Minibinder variants against a bacterial DUF2200 domain-containing protein

Target sequence: MENVIRWHTVYSQKELEEILEKPISYKEFFEKAPQLNKHRILIKGTICGVRVEEVKDPLMREIRYLDKLIDKLARGKPMDKILRN

Starting binder sequence: PSIAELRQELLETGKEQDAFMKKVRKRSLKKLKELDKENGKLTEAEKARYFANRPAPEDGPFLQRKIKAVMELEEELENQ

In silico complex, binder last:
Amino acid sequence: MENVIRWHTVYSQKELEEILEKPISYKEFFEKAPQLNKHRILIKGTICGVRVEEVKDPLMREIRYLDKLIDKLARGKPMDKILRN
Amino acid sequence: PSIAELRQELLETGKEQDAFMKKVRKRSLKKLKELDKENGKLTEAEKARYFANRPAPEDGPFLQRKIKAVMELEEELENQ
Repeated sequence: MENVIRWHTVYSQKELEEILEKPISYKEFFEKAPQLNKHRILIKGTICGVRVEEVKDPLMREIRYLDKLIDKLARGKPMDKILRN
Repeated sequence: PSIAELRQELLETGKEQDAFMKKVRKRSLKKLKELDKENGKLTEAEKARYFANRPAPEDGPFLQRKIKAVMELEEELENQ
């Protein structure tokens, strides 16, 4: 089963559970990620009136990549329409 | 929680984060406007550096809420 957060960051399920127990910032979350999926740069589209691919700040861009993945998941899109390869 | 409830939670979290970020952006623009008046005209590059170097509004509860709801939703989808 693909998990959008694990696809984006390569965190294991156990690592995500640990983060739920001991909260960290977005900055630390992405810095400590085992790997940021290279295909995340293929994520396109609008979230909150802003195109994800046009966000220049690196941290905000990662947050918006995650937001776009989650938005698609929440709207019921099938996983092959959410994940990029 | 049901799949529908978890999807709604994720949509609501996104809306709340967006409202929070818009509020922070508005305050930042107001402050930048004040700095522009005090220090003469800031270039677009200087304004961009100001926004790029400010703390992102990422330190609220939004990451934790997203992780929890995504994990629960994907578990429920697997159980269909």

All structures and effects on binding described here were computed, not measured.

Variant 1. When Q64F, L73V and E74D were introduced into the binder, binding was predicted to weaken. The shorter D74 kept a hydrogen bond to target N3 but no longer reached target M1, L73 or the V4 backbone. Binder V73 still touched target L73, and F64 lay against target L20 and P23. Lost reach at position 74 was a plausible cause, though it was not isolated. The starting design remained the parent sequence.

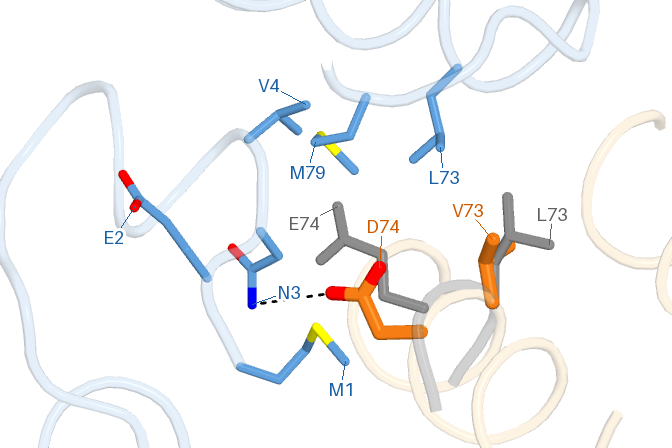
E74D and L73V near target M1, N3, V4 and L73, with old side chains in gray, new ones in orange and target residues in blue. These views use one predicted model apiece and draw its polar contacts as dashes; the text follows the consensus of the predictions, so the two can differ.

Variant 2. The short version for R7P with E78S: likely much worse binding. Binder R7 had donated a hydrogen bond to the backbone of target L73, which proline could not do, and S78 only grazed target M1, where the glutamate had rested. Proline may also have disturbed the binder's first helix. Neither substitution was kept.

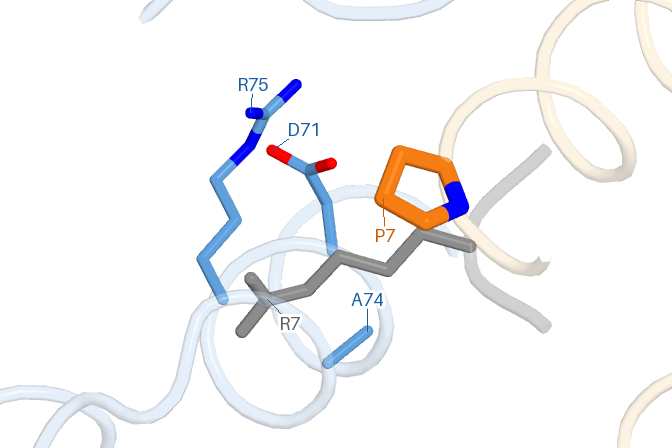
R7P near target D71, A74 and R75, with the old binder laid onto the new pose.

Variant 3. Checked in silico, D18E, A45K and E74I looked like an upgrade. Binder I74 gave up the glutamate's hydrogen bonds but stayed against target M1 and L73, nonpolar neighbours that may have suited it better. Binder L77 also gained contact with target M1, and E78 hydrogen-bonded to that residue's backbone. Binder E18 stayed beside target C48 without the earlier salt bridge to R64, while K45 made no steady contact. This variant became the parent sequence.

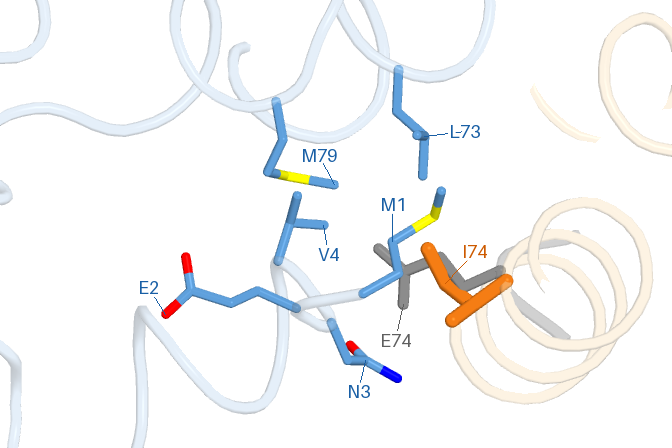
E74I beside target M1, N3, V4 and L73.

Variant 4. With Q64V, V70Y and E78V in the binder, binding was expected to weaken sharply. Binder V70 had sat among target I5, I70 and L73; the much larger tyrosine traded I5 for L16. Binder V64 made only glancing contact, and V78 met target V4 instead of M1. Binder Q17 and K66 both lost their hydrogen bonds to target Y26, suggesting that the fit had shifted more widely. The variant was dropped.

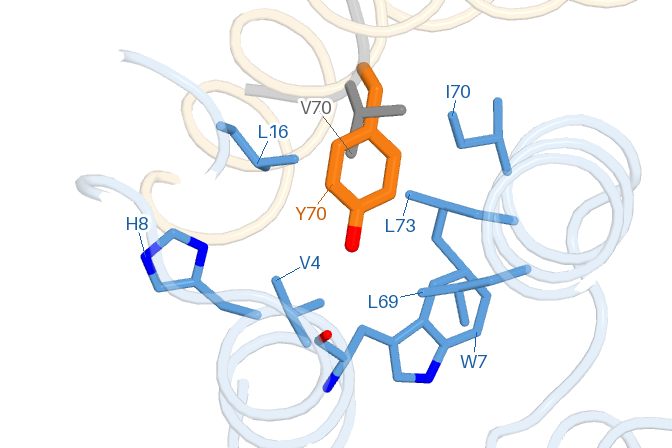
V70Y among target V4, W7, L16, I70 and L73.

Variant 5. For M21V, K66H and I74E, the short version was likely much worse binding. Binder H66 lacked the lysine's salt bridge to target D67 and hydrogen bond to Y26, and V21 touched target C48 instead of M60 and I63. Binder E74 regained its original hydrogen bonds, but the L77 contact and E78 hydrogen bond with target M1 disappeared. Any of these losses could have contributed, and the parent sequence stood.

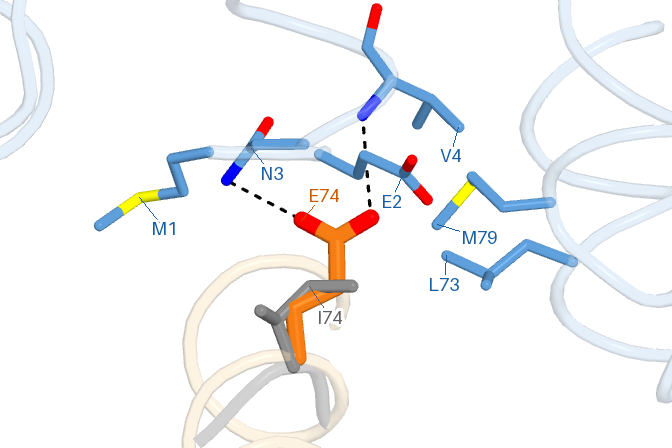
I74E beside target M1, N3, V4 and L73.

Variant 6. Checked computationally, K45A looked like a wash. Neither residue at binder position 45 held a steady contact with the target, implying that the gain in variant 3 came from D18E, E74I or both. The parent sequence kept K45.

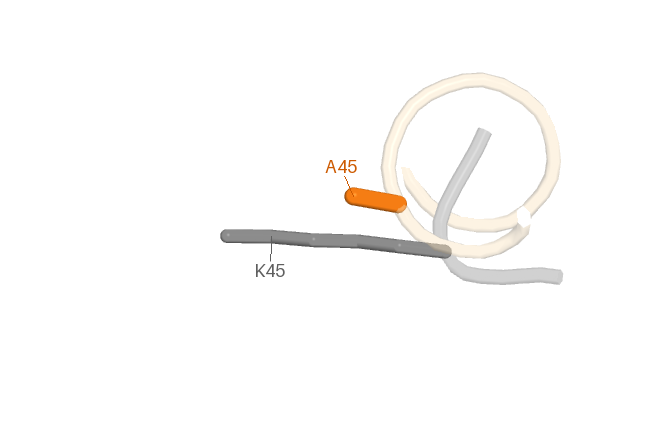
K45A, with no target residue close enough to be drawn.

Variant 7. Introducing Q17K and I74N was predicted to weaken binding greatly. Binder K17 formed a salt bridge with target D67 but sat near the like charge of target R64, and the hydrogen bonds from binder positions 17 and 66 to target Y26 were lost. The polar N74 touched target N3 in place of M1 and L73. Both sites plausibly suffered, and neither substitution was retained.

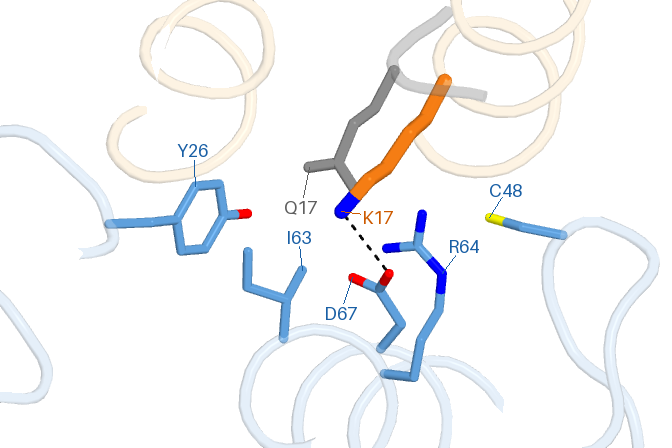
Q17K among target Y26, C48, R64 and D67.

Variant 8. The short version for Q64L: likely no change in binding. Leucine kept the glutamine's contacts with target L20 and P23 and added I19, while binder D59 stopped resting against target Y26. Extra nonpolar surface here apparently brought no net benefit, and Q64 stayed.

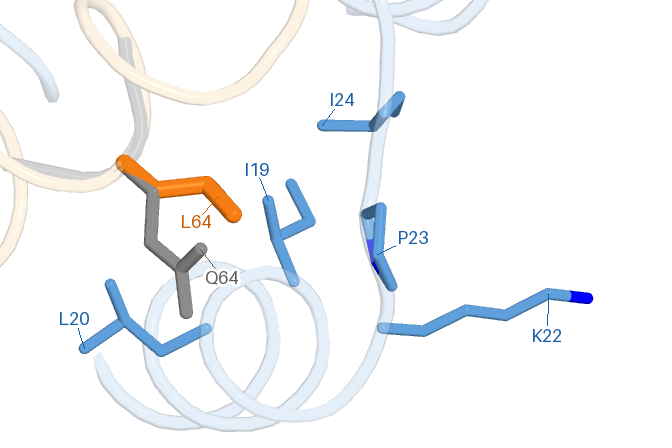
Q64L beside target I19, L20 and P23.

Variant 9. Modelled together, F62Y and K68R looked neutral. Either aromatic ring at binder position 62 only brushed target Y26, and R68 leaned on target L20 as the lysine had. These conservative substitutions were not carried forward.

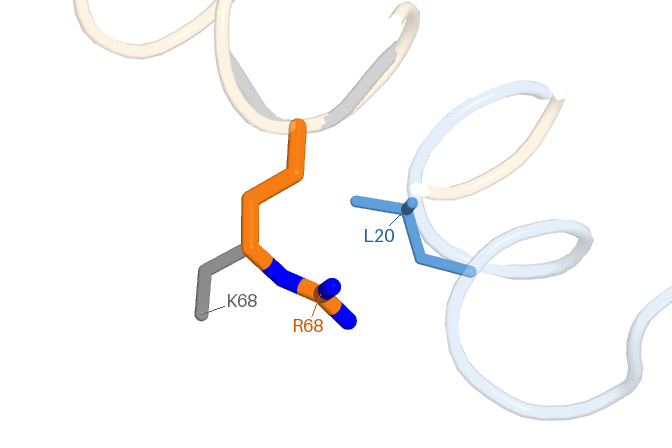
K68R beside target L20.

Variant 10. When E18R, K68I and E78K were introduced, predicted binding stayed about the same. The new side chains still touched target C48, L20 and M1, respectively, although K78 lost the hydrogen bond to the M1 backbone. This suggested that neither binder position 18 nor 78 strictly needed an acid. The parent sequence was unchanged.

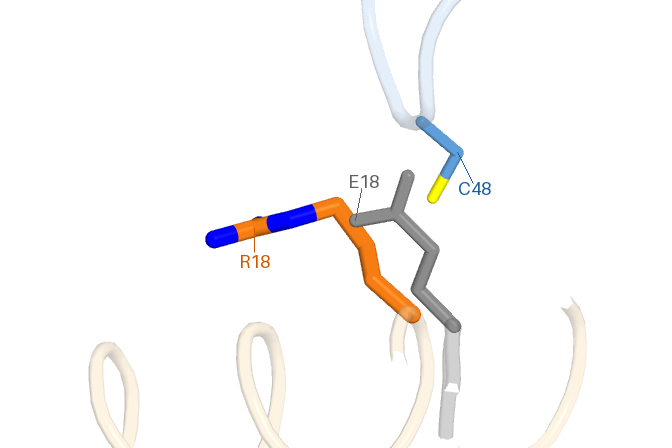
E18R beside target C48.

Variant 11. In short, D59I, F62M and V70M likely meant worse binding. Binder I59 could not make the aspartate's hydrogen bond to the backbone of target Y26, and M62 remained marginal. Binder M70 kept the valine's contacts and added target V4, so any cost there was not evident from the contacts, though crowding was possible. The variant was set aside.

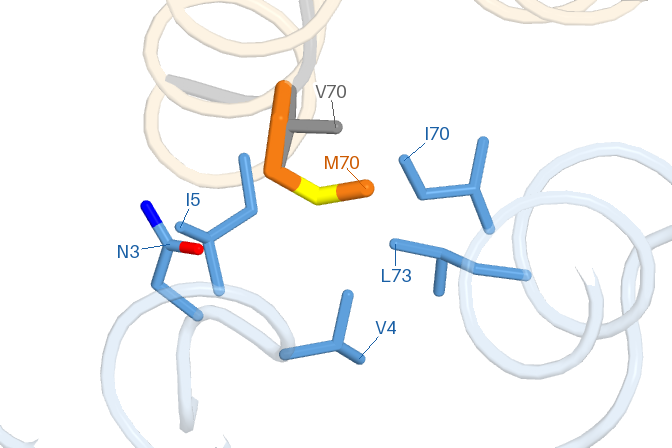
V70M among target V4, I5, I70 and L73.

Variant 12. Checked in silico, D59I with L73D looked like a severe downgrade. The complex could not be modelled reliably, so the new contacts were unknown. Binder L73 had rested against target L73, and placing a charge against that leucine may have been costly, although D59I could have shared the blame. Neither was kept.

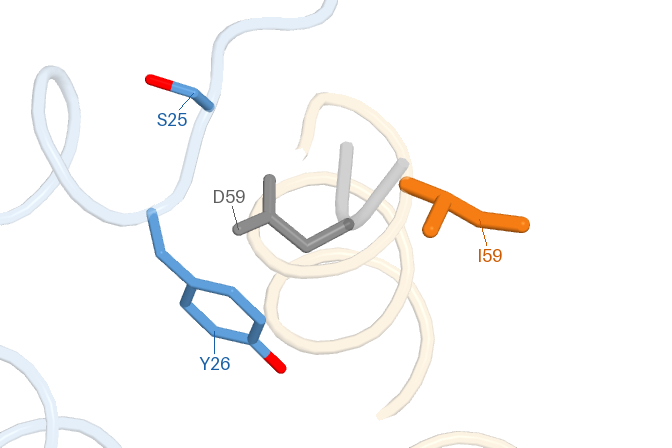
D59I near target S25 and Y26, with the variant laid onto the earlier design's pose.

Variant 13. With G60K, L63V and K68A introduced, binding was expected to hold roughly level. Binder V63 preserved the contacts with target Y26 and F29 and added I24, K60 found no steady partner, and even the small A68 still touched target L20. Position 68 thus seemed undemanding. The parent sequence remained in place.

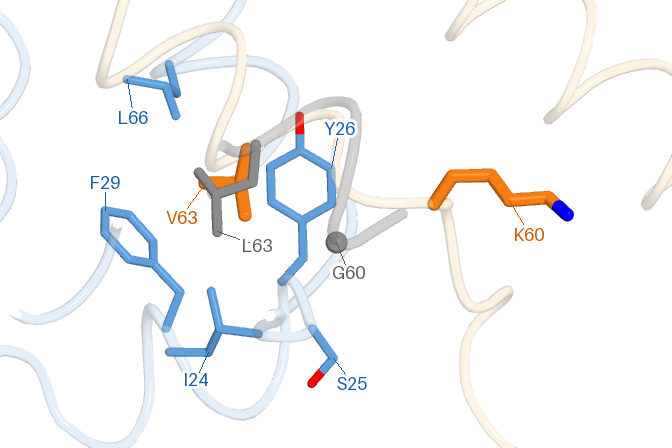
L63V and G60K near target I24, Y26 and F29.

Variant 14. The short version for P57E with D59A: likely better binding. Binder A59 stayed against target Y26 without the aspartate's hydrogen bond, so that bond appeared dispensable, and E57 only skimmed target S25. Binder A56 gained contact with target L59 and Q64 bonded to the target K22 backbone, while Q17 lost its bond to target D67. Removing the proline or shrinking residue 59 may have let this stretch settle closer. This became the parent sequence.

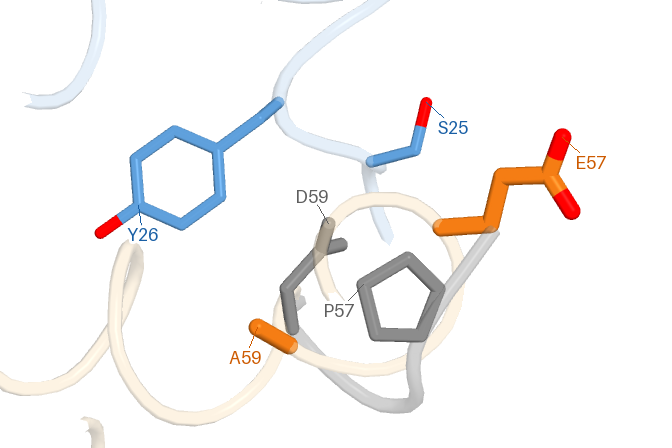
D59A and P57E beside target S25 and Y26.

Variant 15. Checked computationally, P55F looked like an upgrade. The proline had made no steady contact, whereas phenylalanine nestled against target Y26, M60 and I63, and covering that hydrophobic patch probably explained the gain. Binder M21 shifted from target M60 to R64 and Q17 regained its hydrogen bond to target D67, though E18 came close to that same acid. F55 joined the parent sequence.

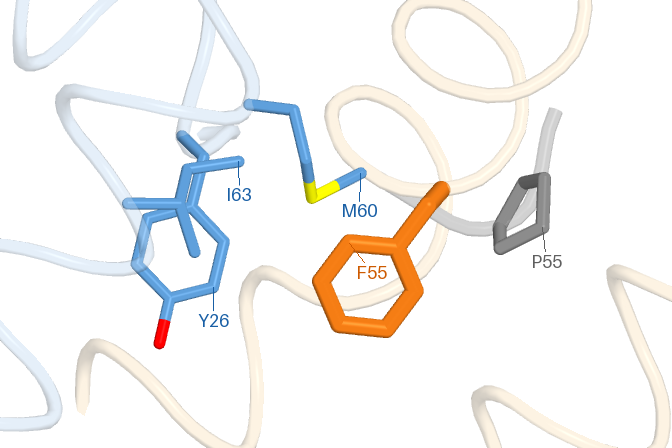
P55F among target Y26, M60 and I63.

Variant 16. Introducing A52S was predicted to leave binding about the same. Serine kept the alanine's contacts with target D57 and M60 and added a hydrogen bond to D57, which perhaps only replaced bonds to water. The parent sequence kept A52.

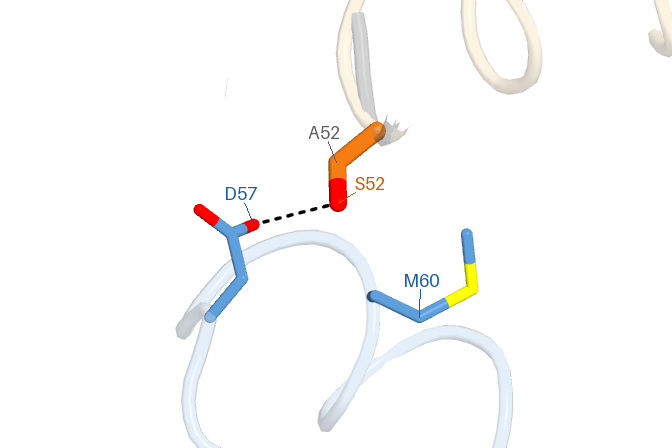
A52S beside target D57 and M60.

Variant 17. For N53Q, F55L and A56S, the short version was likely no change. Binder L55 retained target M60 but lost Y26 and I63, while S56 added hydrogen bonds to the backbone of target Y26 and K27. Binder Q53 remained peripheral. The new bonds may have offset the smaller side chain at position 55, or leucine may have sufficed. None was adopted.

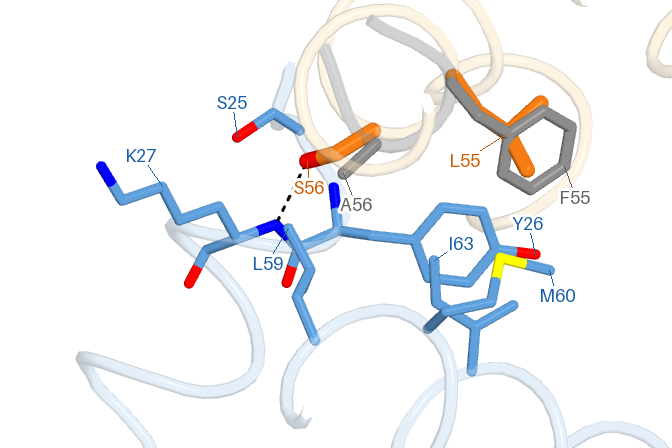
A56S and F55L near target Y26, K27, L59, M60 and I63.

Variant 18. Modelled together, R7V, Q64M and K68W looked like a downgrade. Binder V7 still touched target A74, but nearby L11 lost its contacts with target A74 and R75. Binder M64 sat more firmly on target I19, L20, P23 and I24, and W68 stayed on target L20. A loosened first helix was one possible cause, though no substitution was isolated. The parent sequence was retained.

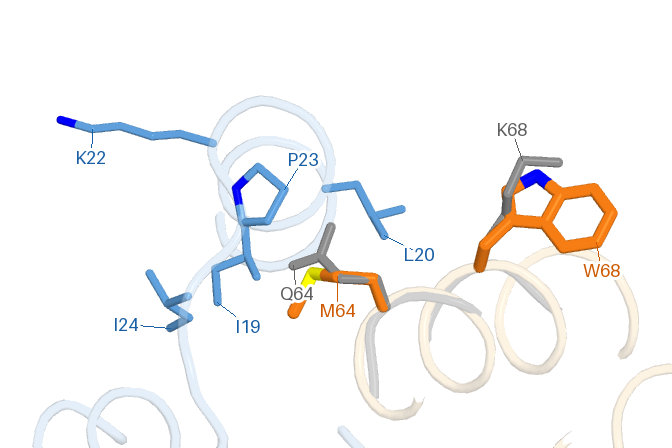
Q64M and K68W near target I19, L20, P23 and I24.

The best design overall was variant 15, carrying D18E, A45K, P55F, P57E, D59A and E74I. It ranked far above the start in predicted binding, and its interface was modelled with confidence.

Final binder sequence: PSIAELRQELLETGKEQEAFMKKVRKRSLKKLKELDKENGKLTEKEKARYFANRFAEEAGPFLQRKIKAVMELIEELENQ

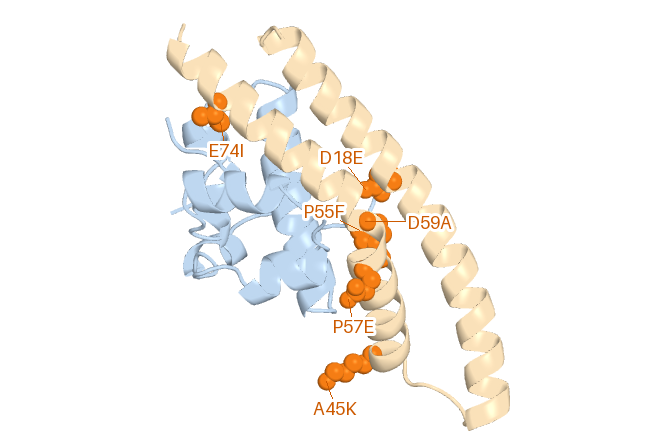
The whole final complex, with the target in pale blue, the binder in pale orange and side chains that differ from the start as orange spheres.

The predictions favored a largely nonpolar face along the binder's second helix. Binder L63 and I67 covered target F29 and its neighbours, M71 met target L16, and V70, L73, I74 and L77 lined the region around target M1, I5 and L73. The preferred designs had a compact valine at 70, leucine at 73 and isoleucine at 74. The clearest single gain came from a large hydrophobic residue at 55, against target Y26, M60 and I63, after the paired change to glutamate at 57 and alanine at 59.

They also favored binder Q17 and K66 as polar partners for target Y26 and D67; every variant seen to lose the K66 bond to Y26 ranked far worse. In the final model, binder R49 formed a salt bridge with target D57, the A56 backbone bonded to that of target Y26, and R7, L10 and L11 gathered around target A74. Binder positions 18, 45, 52, 60, 62, 64, 68 and 78 each tolerated some change. The predictions argued against bulky residues at 70, a smaller or charged residue at 73, polar residues at 74, isoleucine at 59, and replacing R7, Q17 or K66, although each of these cautions came from variants with more than one substitution.